Researcher: The target is an avian dynein light chain, and the site poses a mixed chemical problem: strand edges that need hydrogen-bond partners, nonpolar side chains to cover, and a charged helix alongside.

The target sequence is MGDQKAVIKDTDMSEEMQQEAVDCAILALEKYNVEKEIAALIKREFEKKYSPTWHCIVGRKFGSYVSHETKHFIFFLVRGVNILLFKAG

The starting 90-residue minibinder is DEELEIEIEVLDKNGKRLFHAVVKGVPRNGSFAFAFPSADSDETYEGEVTIDGNTITVEISNENGTKRYRFSIPPKAKKVKLIIPVPFLQ

Predicted starting complex, target first:
């Protein structure tokens, strides 16, 4: 099953940061089957690379509005899972 | 199916907002998960919202365990606001 394509739905991140988010999500999906563990891994990896404070929402079907730091927001779909990752706080 | 808009706010003991989102288009048999930081440490809290008809269950977890919050909502509700205190910070 070579379903590795990500669909970026909305973002204000640089292209480099977008690629990092997608790569991180693929790693999390390979490691975990539970959505809350996937969300936690992505959030922690981004905090290691880009400093605190990151939040992550994972689900099959949702849209969202969040307050976020400029240039630190991405909403994307990969392997049937929607992921919203953003810096706030 | 009918969809819900769920505003969720997680607060620490001092009223500081640790997580806030308005999550839209969630089916009445759907779910979503989230992760957010602790106020005081590098610790990650994990959350999950599960909707089953007129009941919304929110679970918040960290290394010390899981706390569950259950909300009954009106059958015709389309928007809900949930305010969750952090269960493991006093």
């Amino acid at each position: 099953m070579g379903d590795q394509k990500a669909v970026i739905k909305d973002t204000d991140m640089s292209e480099e940061m977008q690629q990092e988010a997608v790569d991180c999500a693929i790693l999390a999906l390979e490691k975990y089957n539970v959505e809350k563990e996937i969300a936690a891994l992505i959030k922690r990896e981004f905090e290691k690379k880009y400093s605190p404070t990151w939040h992550c929402i994972v689900g099959r079907k949702f849209g969202s509005y969040v307050s976020h730091e400029t240039k630190h927001f991405i909403f994307f779909l990969v392997r049937g899972v929607n992921i919203l990752l953003f810096k706030a706080g | 199916d009918e969809e819900l808009e769920i505003e969720i706010e997680v607060l620490d003991k001092n009223g500081k907002r640790l997580f806030h989102a308005v999550v839209k288009g969630v089916p009445r048999n759907g779910s979503f998960a989230f992760a957010f930081p602790s106020a005081d440490s590098d610790e990650t809290y994990e959350g999950e919202v599960t909707i089953d008809g007129n009941t919304i269950t929110v679970e918040i977890s960290n290394e010390n365990g899981t706390k569950r919050y259950r909300f009954s909502i009106p059958p015709k509700a389309k928007k809900v606001k949930l305010i969750i205190p952090v269960p493991f910070l006093q």

Modeller: Every structure and binding effect here is computed, not measured. Each step edits the baseline, the best binder so far.

Researcher: Binder G25, in strand 2, only grazes target K61 and F62. Does G25V count as stronger, weaker or no change?

Modeller: No change is predicted, so the baseline stays. Valine rests against target F62, but binder E3 and P27 lose their salt bridge and packing with target K61, which may cancel the gain.

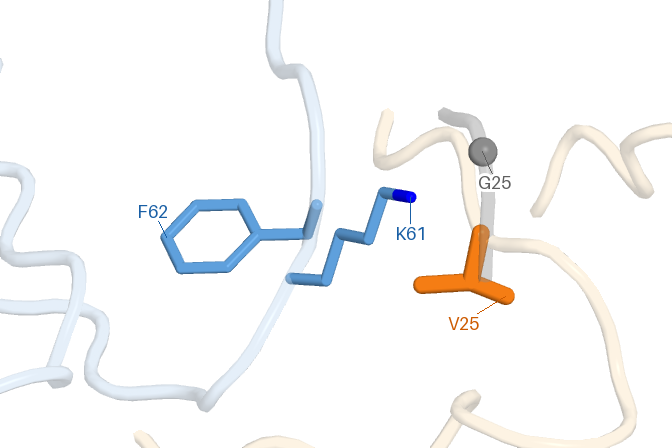
G25V by target K61 and F62, with the old side chain gray, the new orange and target residues blue. Only one of the repeated predictions is pictured each time, with dashes for its possible hydrogen bonds; only those that persist from model to model count as bonds in the text.

Researcher: Binder K24 pairs backbones with target G63, S31 skims target E35 and G59, and F34 lies against target I57. Would K24R/S31T/F34W be an upgrade?

Modeller: No, a large predicted downgrade, with no reliable placement on the target. Tryptophan may be too bulky beside target I57, but the edits cannot be judged separately.

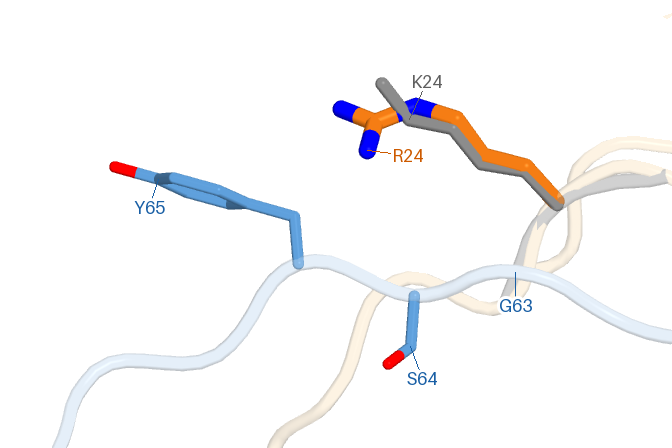
K24R with target G63, S64 and Y65.

Researcher: Binder L18, in strand 2, brushes target H55. Is L18Y a stronger or weaker candidate?

Modeller: Far weaker, the prediction suggests, and the binding arrangement becomes uncertain. Such a faint original contact does not explain the loss.

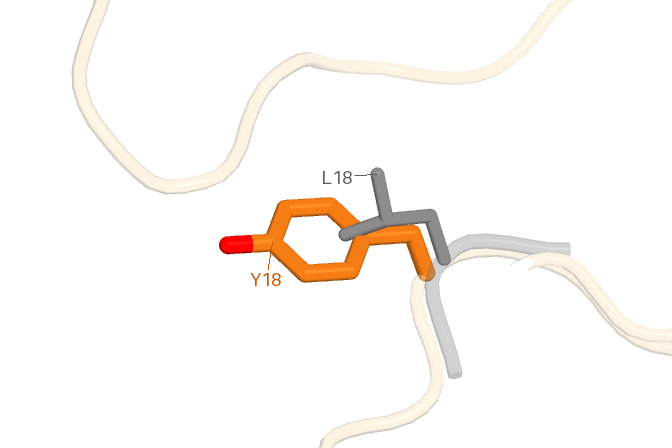
L18Y, with no target residue close enough to draw.

Researcher: Binder F36, in strand 3, lightly meets target K43, W54 and H55. With F36Y, is the complex more or less stable?

Modeller: Much less stable, as modelled, with no convincing docked position. Tyrosine adds only a hydroxyl, so this spot may tolerate polar groups poorly.

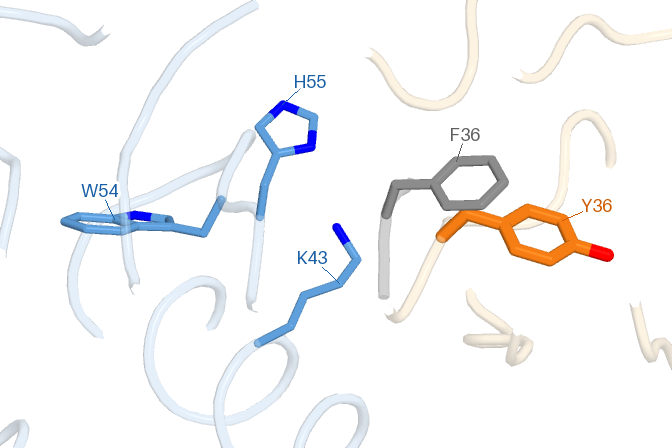
F36Y with target K43, W54 and H55.

Researcher: Binder S61, in strand 5, just reaches target K36. How would binding shift with S61W?

Modeller: It is predicted to weaken sharply, leaving no dependable complex. A large indole in place of serine may crowd the target's helix.

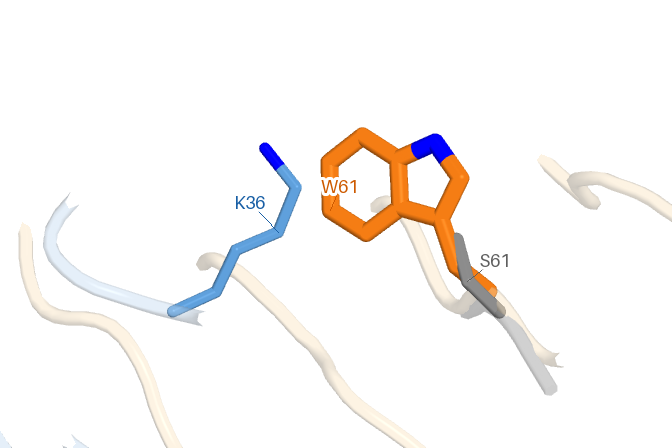
S61W with target K36.

Researcher: Binder F32, in strand 3, grazes target E35, I57, V58 and G59. Which bin for F32R: stronger, weaker or unchanged?

Modeller: A much weaker predicted binder, with no trustworthy placement. Arginine trades a nonpolar ring for a positive charge near target R60 and K61, which could be unfavorable.

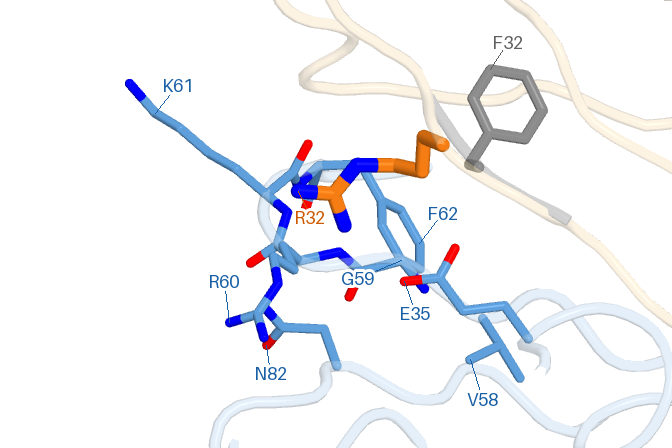
F32R laid onto the earlier design's pose, with target E35, V58, G59, R60, K61, F62 and N82.

Researcher: Binder V23 contacts target F62, P37 sits against target K43, T53 and H55, and E46 against target K36 and A40. Suppose V23Y/P37E/E46P goes in. An upgrade?

Modeller: No, a steep computed downgrade, and how it would dock is unclear. Proline at 46 could disrupt binder strand 4 by removing a backbone hydrogen-bond donor, though any of these edits might be responsible.

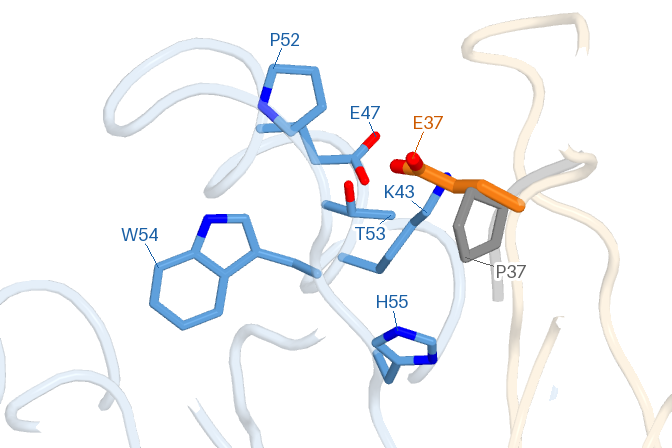
P37E laid onto the earlier design's pose, with target K43, E47, P52, T53, W54 and H55.

Researcher: Binder A21, in strand 2, skims target I57, Y65 and V66. Would A21N make a stronger or weaker candidate?

Modeller: Far weaker, it seems, since no credible complex is predicted. A larger, polar amide probably lacks room or hydrogen-bond partners among these mostly nonpolar neighbors.

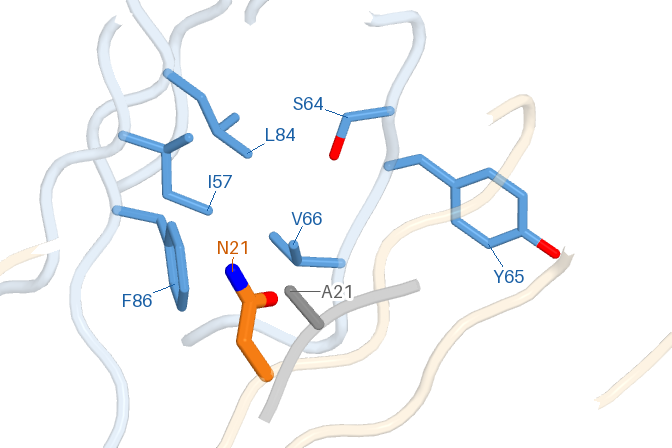
A21N with target I57, S64, Y65, V66, L84 and F86.

Researcher: Take binder L18 again, with its faint touch on target H55. Does L18M make the complex more or less stable?

Modeller: Much less stable in the prediction. Methionine keeps that touch, while binder F32 gains packing with target I57 and binder T44 a hydrogen bond to target R44. These contacts don't explain the drop. As tyrosine also fares badly, leucine's shape may support the binder's own fold.

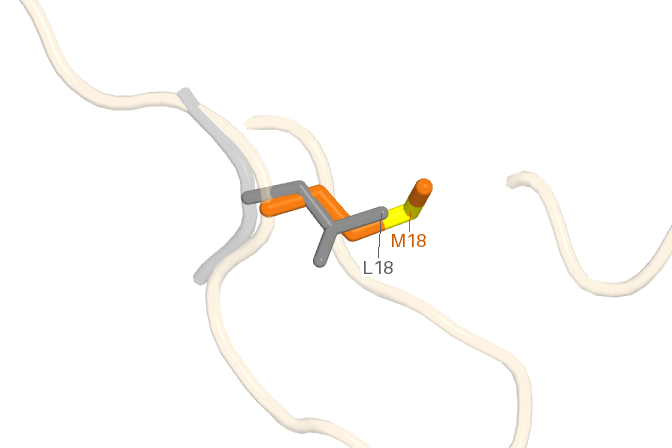
L18M, with no target residue near enough to show.

Researcher: Binder G30, in a loop, has no lasting target contact. How does binding shift with G30Q?

Modeller: It is expected to strengthen, and G30Q enters the baseline. Glutamine lightly meets target R60 and K61, and binder A35 gains contact with target K43. A neutral polar side chain may suit this charged loop, or replacing glycine may steady the binder.

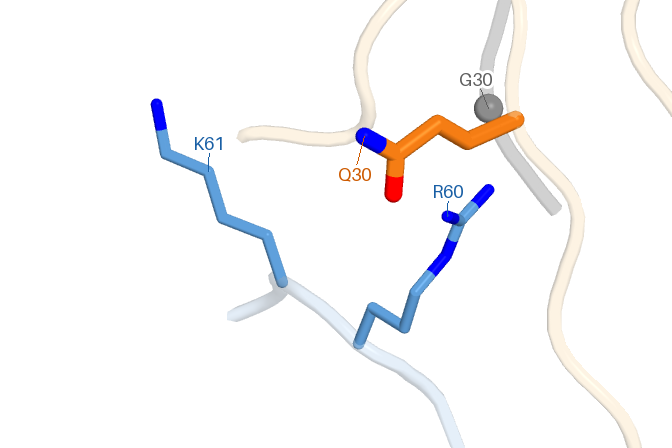
G30Q with target R60 and K61.

Researcher: Binder P37, in strand 3, nestles against target K43, T53 and H55. Is P37V stronger, weaker or no different?

Modeller: Much weaker by prediction, with no settled binding position. Proline's compact ring and restricted backbone probably provide a fit that valine cannot. That is also consistent with the earlier variant containing P37E.

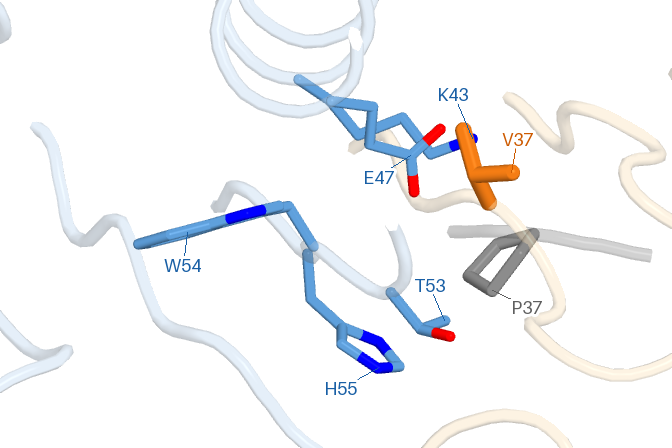
P37V laid onto the earlier design's pose, with target K43, E47, T53, W54 and H55.

Researcher: Binder V22, in strand 2, hydrogen-bonds through its backbone to target S64 and Y65. Would V22F be an upgrade?

Modeller: No, more of a wash in the model, so valine stays. The bonds persist and the ring leans on target Y65. This position probably works mainly through its backbone.

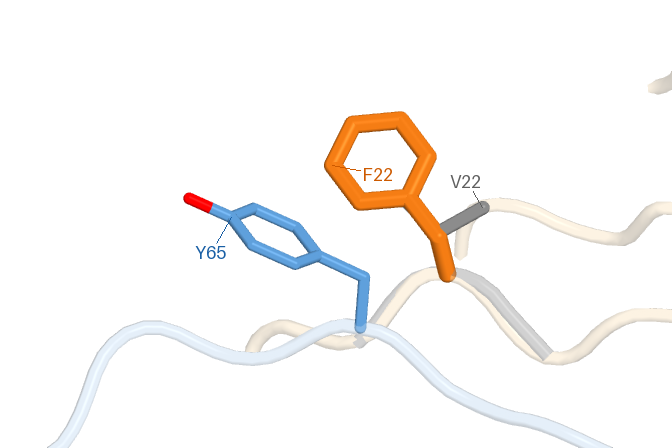
V22F with target Y65.

Researcher: Binder F32 grazes target E35 and I57 through G59, and F34 covers target I57. Binder T44 lies against target A40, K43 and R44, hydrogen-bonding to that lysine. Is F32I/F34M/T44R a stronger or weaker candidate?

Modeller: Far weaker, it seems, with no reliable predicted docking. Two aromatic rings go, and a positive charge arrives beside target K43 and R44. Either could hurt, but no edit is isolated.

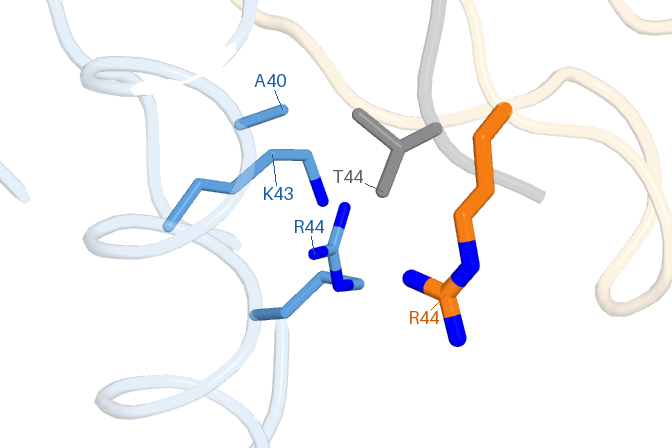
T44R with target A40, K43 and R44.

Researcher: Binder K24, in strand 2, pairs backbones with target G63 and now also rests against it. With K24W, is the complex more or less stable?

Modeller: More stable, as computed, and K24W is carried forward. The backbone bond remains, while tryptophan spreads over target G63, S64 and Y65. Its flat ring likely covers this strand better than flexible lysine does.

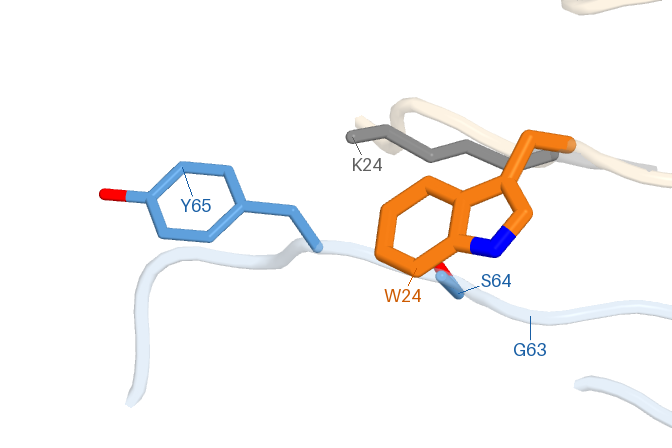
K24W with target G63, S64 and Y65.

Researcher: Binder V22 keeps its backbone bonds to target S64 and Y65 and now leans on that tyrosine. Binder V26 brushes target K61 and F62, and loop residue S41 has no steady partner. How would V22I/V26I/S41G shift binding?

Modeller: It would probably strengthen, by prediction, and all three join the baseline. Binder I22 retains valine's contacts, I26 settles against target F62, and G41 remains without a steady partner. Extra nonpolar contact at 26 is a plausible reason, but the gain belongs to the set.

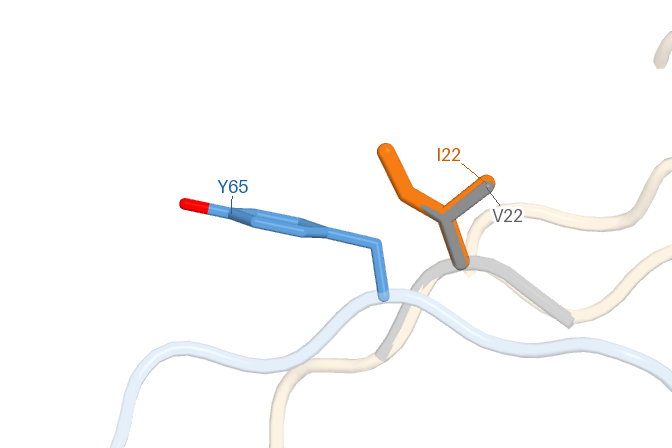
V22I with target Y65.

Researcher: Binder E46, in strand 4, lies against target K36 and A40. Sort E46L: stronger, weaker or no change?

Modeller: No predicted change, so glutamate stays. Leucine touches the same residues, while binder T44 loses contact with target A40. The negative charge therefore appears dispensable.

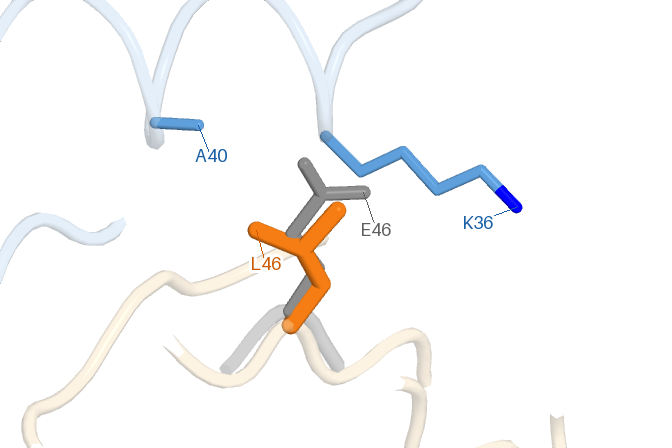
E46L with target K36 and A40.

Researcher: Binder F19 covers target H55 and I57, I26 meets target F62, and E46 meets target K36 and A40. Is F19I/I26K/E46S an upgrade?

Modeller: No, a major predicted downgrade, with the placement left in doubt. Smaller side chains at 19 and 46 may lose packing, and lysine brings charge near target F62 and K61. Their separate effects are unknown.

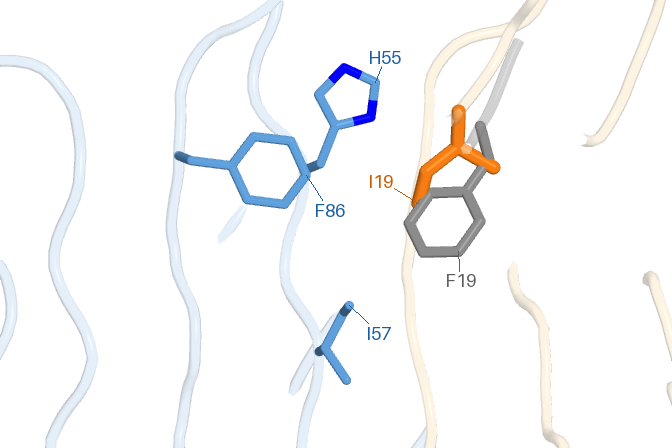
F19I with target H55, I57 and F86.

Researcher: Binder V23, in strand 2, presses against target F62. Would V23A be a stronger or weaker candidate?

Modeller: Weaker, according to the prediction. Alanine loses that contact and only skims target G63 and S64, probably because its methyl is too short to reach the ring.

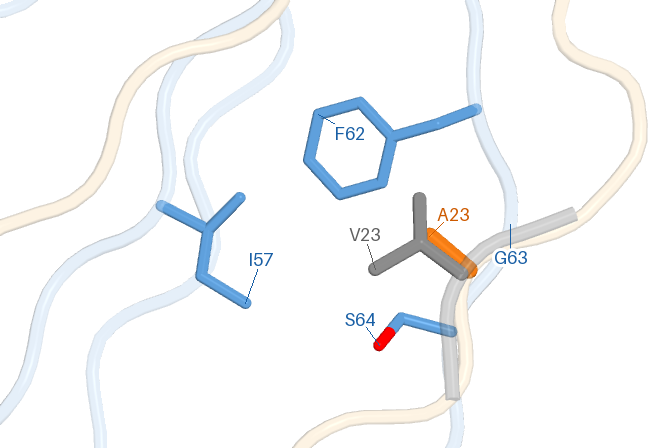
V23A with target I57, F62, G63 and S64.

Researcher: Binder F36 sits lightly by target K43, W54 and H55. Would F36Q leave the complex more or less stable?

Modeller: Much less stable, as modelled. Glutamine keeps those faint contacts, but binder T44 loses its hydrogen bond to target K43. Together with F36Y, this suggests that 36 needs a wholly nonpolar side chain, perhaps for the binder's own packing.

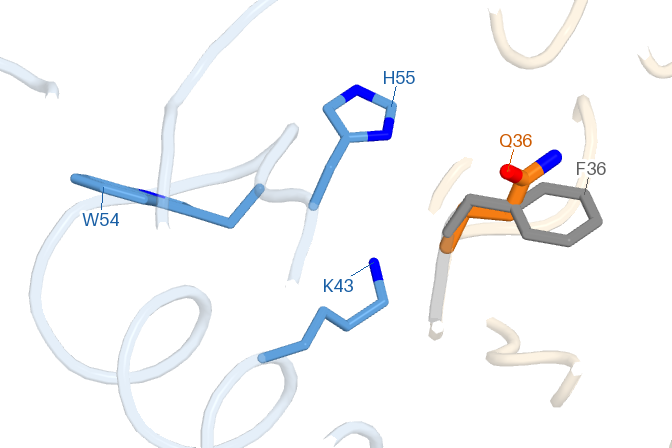
F36Q with target K43, W54 and H55.

Researcher: Which design comes out best overall?

Modeller: The one carrying V22I/K24W/V26I/G30Q/S41G, predicted to bind far better than the start, with a confidently modelled interface.

Its sequence is DEELEIEIEVLDKNGKRLFHAIVWGIPRNQSFAFAFPSADGDETYEGEVTIDGNTITVEISNENGTKRYRFSIPPKAKKVKLIIPVPFLQ

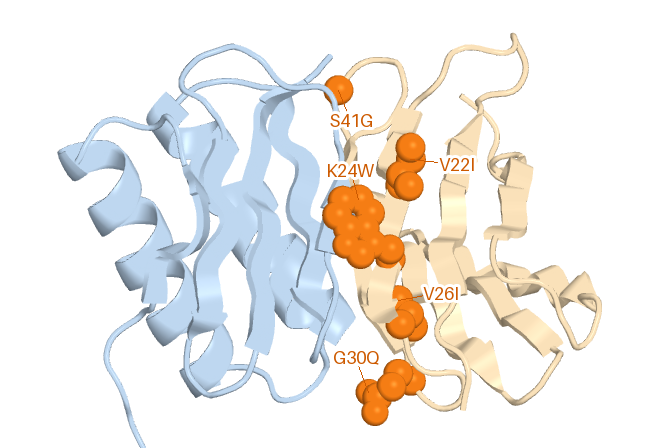
The final complex, with the target pale blue, the binder pale orange and side chains that differ from the start as orange spheres.

Researcher: What does this target want from a binder?

Modeller: The predictions favor backbone pairing along two target strands: binder 22 and 24 with target Y65 and G63, and binder 33 and 35 with target V58 and C56. Nonpolar side chains surround that pairing. Binder W24 covers target G63 through Y65, V23 and I26 meet target F62, and F19 and F34 lie on target I57. Proline is favored at binder 37, against target K43, T53 and H55.

Polar contacts complete the modelled interface: binder T44 hydrogen-bonds to target K43, and binder E3 and E59 form salt bridges with target K61 and K36, respectively. Glutamine is preferred over glycine at binder 30, while 22 and 46 allow some nonpolar substitution.

On the binder, the predictions argue against shrinking V23, replacing L18, adding bulk at S61, or putting polar or charged groups at A21, F32 or F36, even though most of these only graze the target.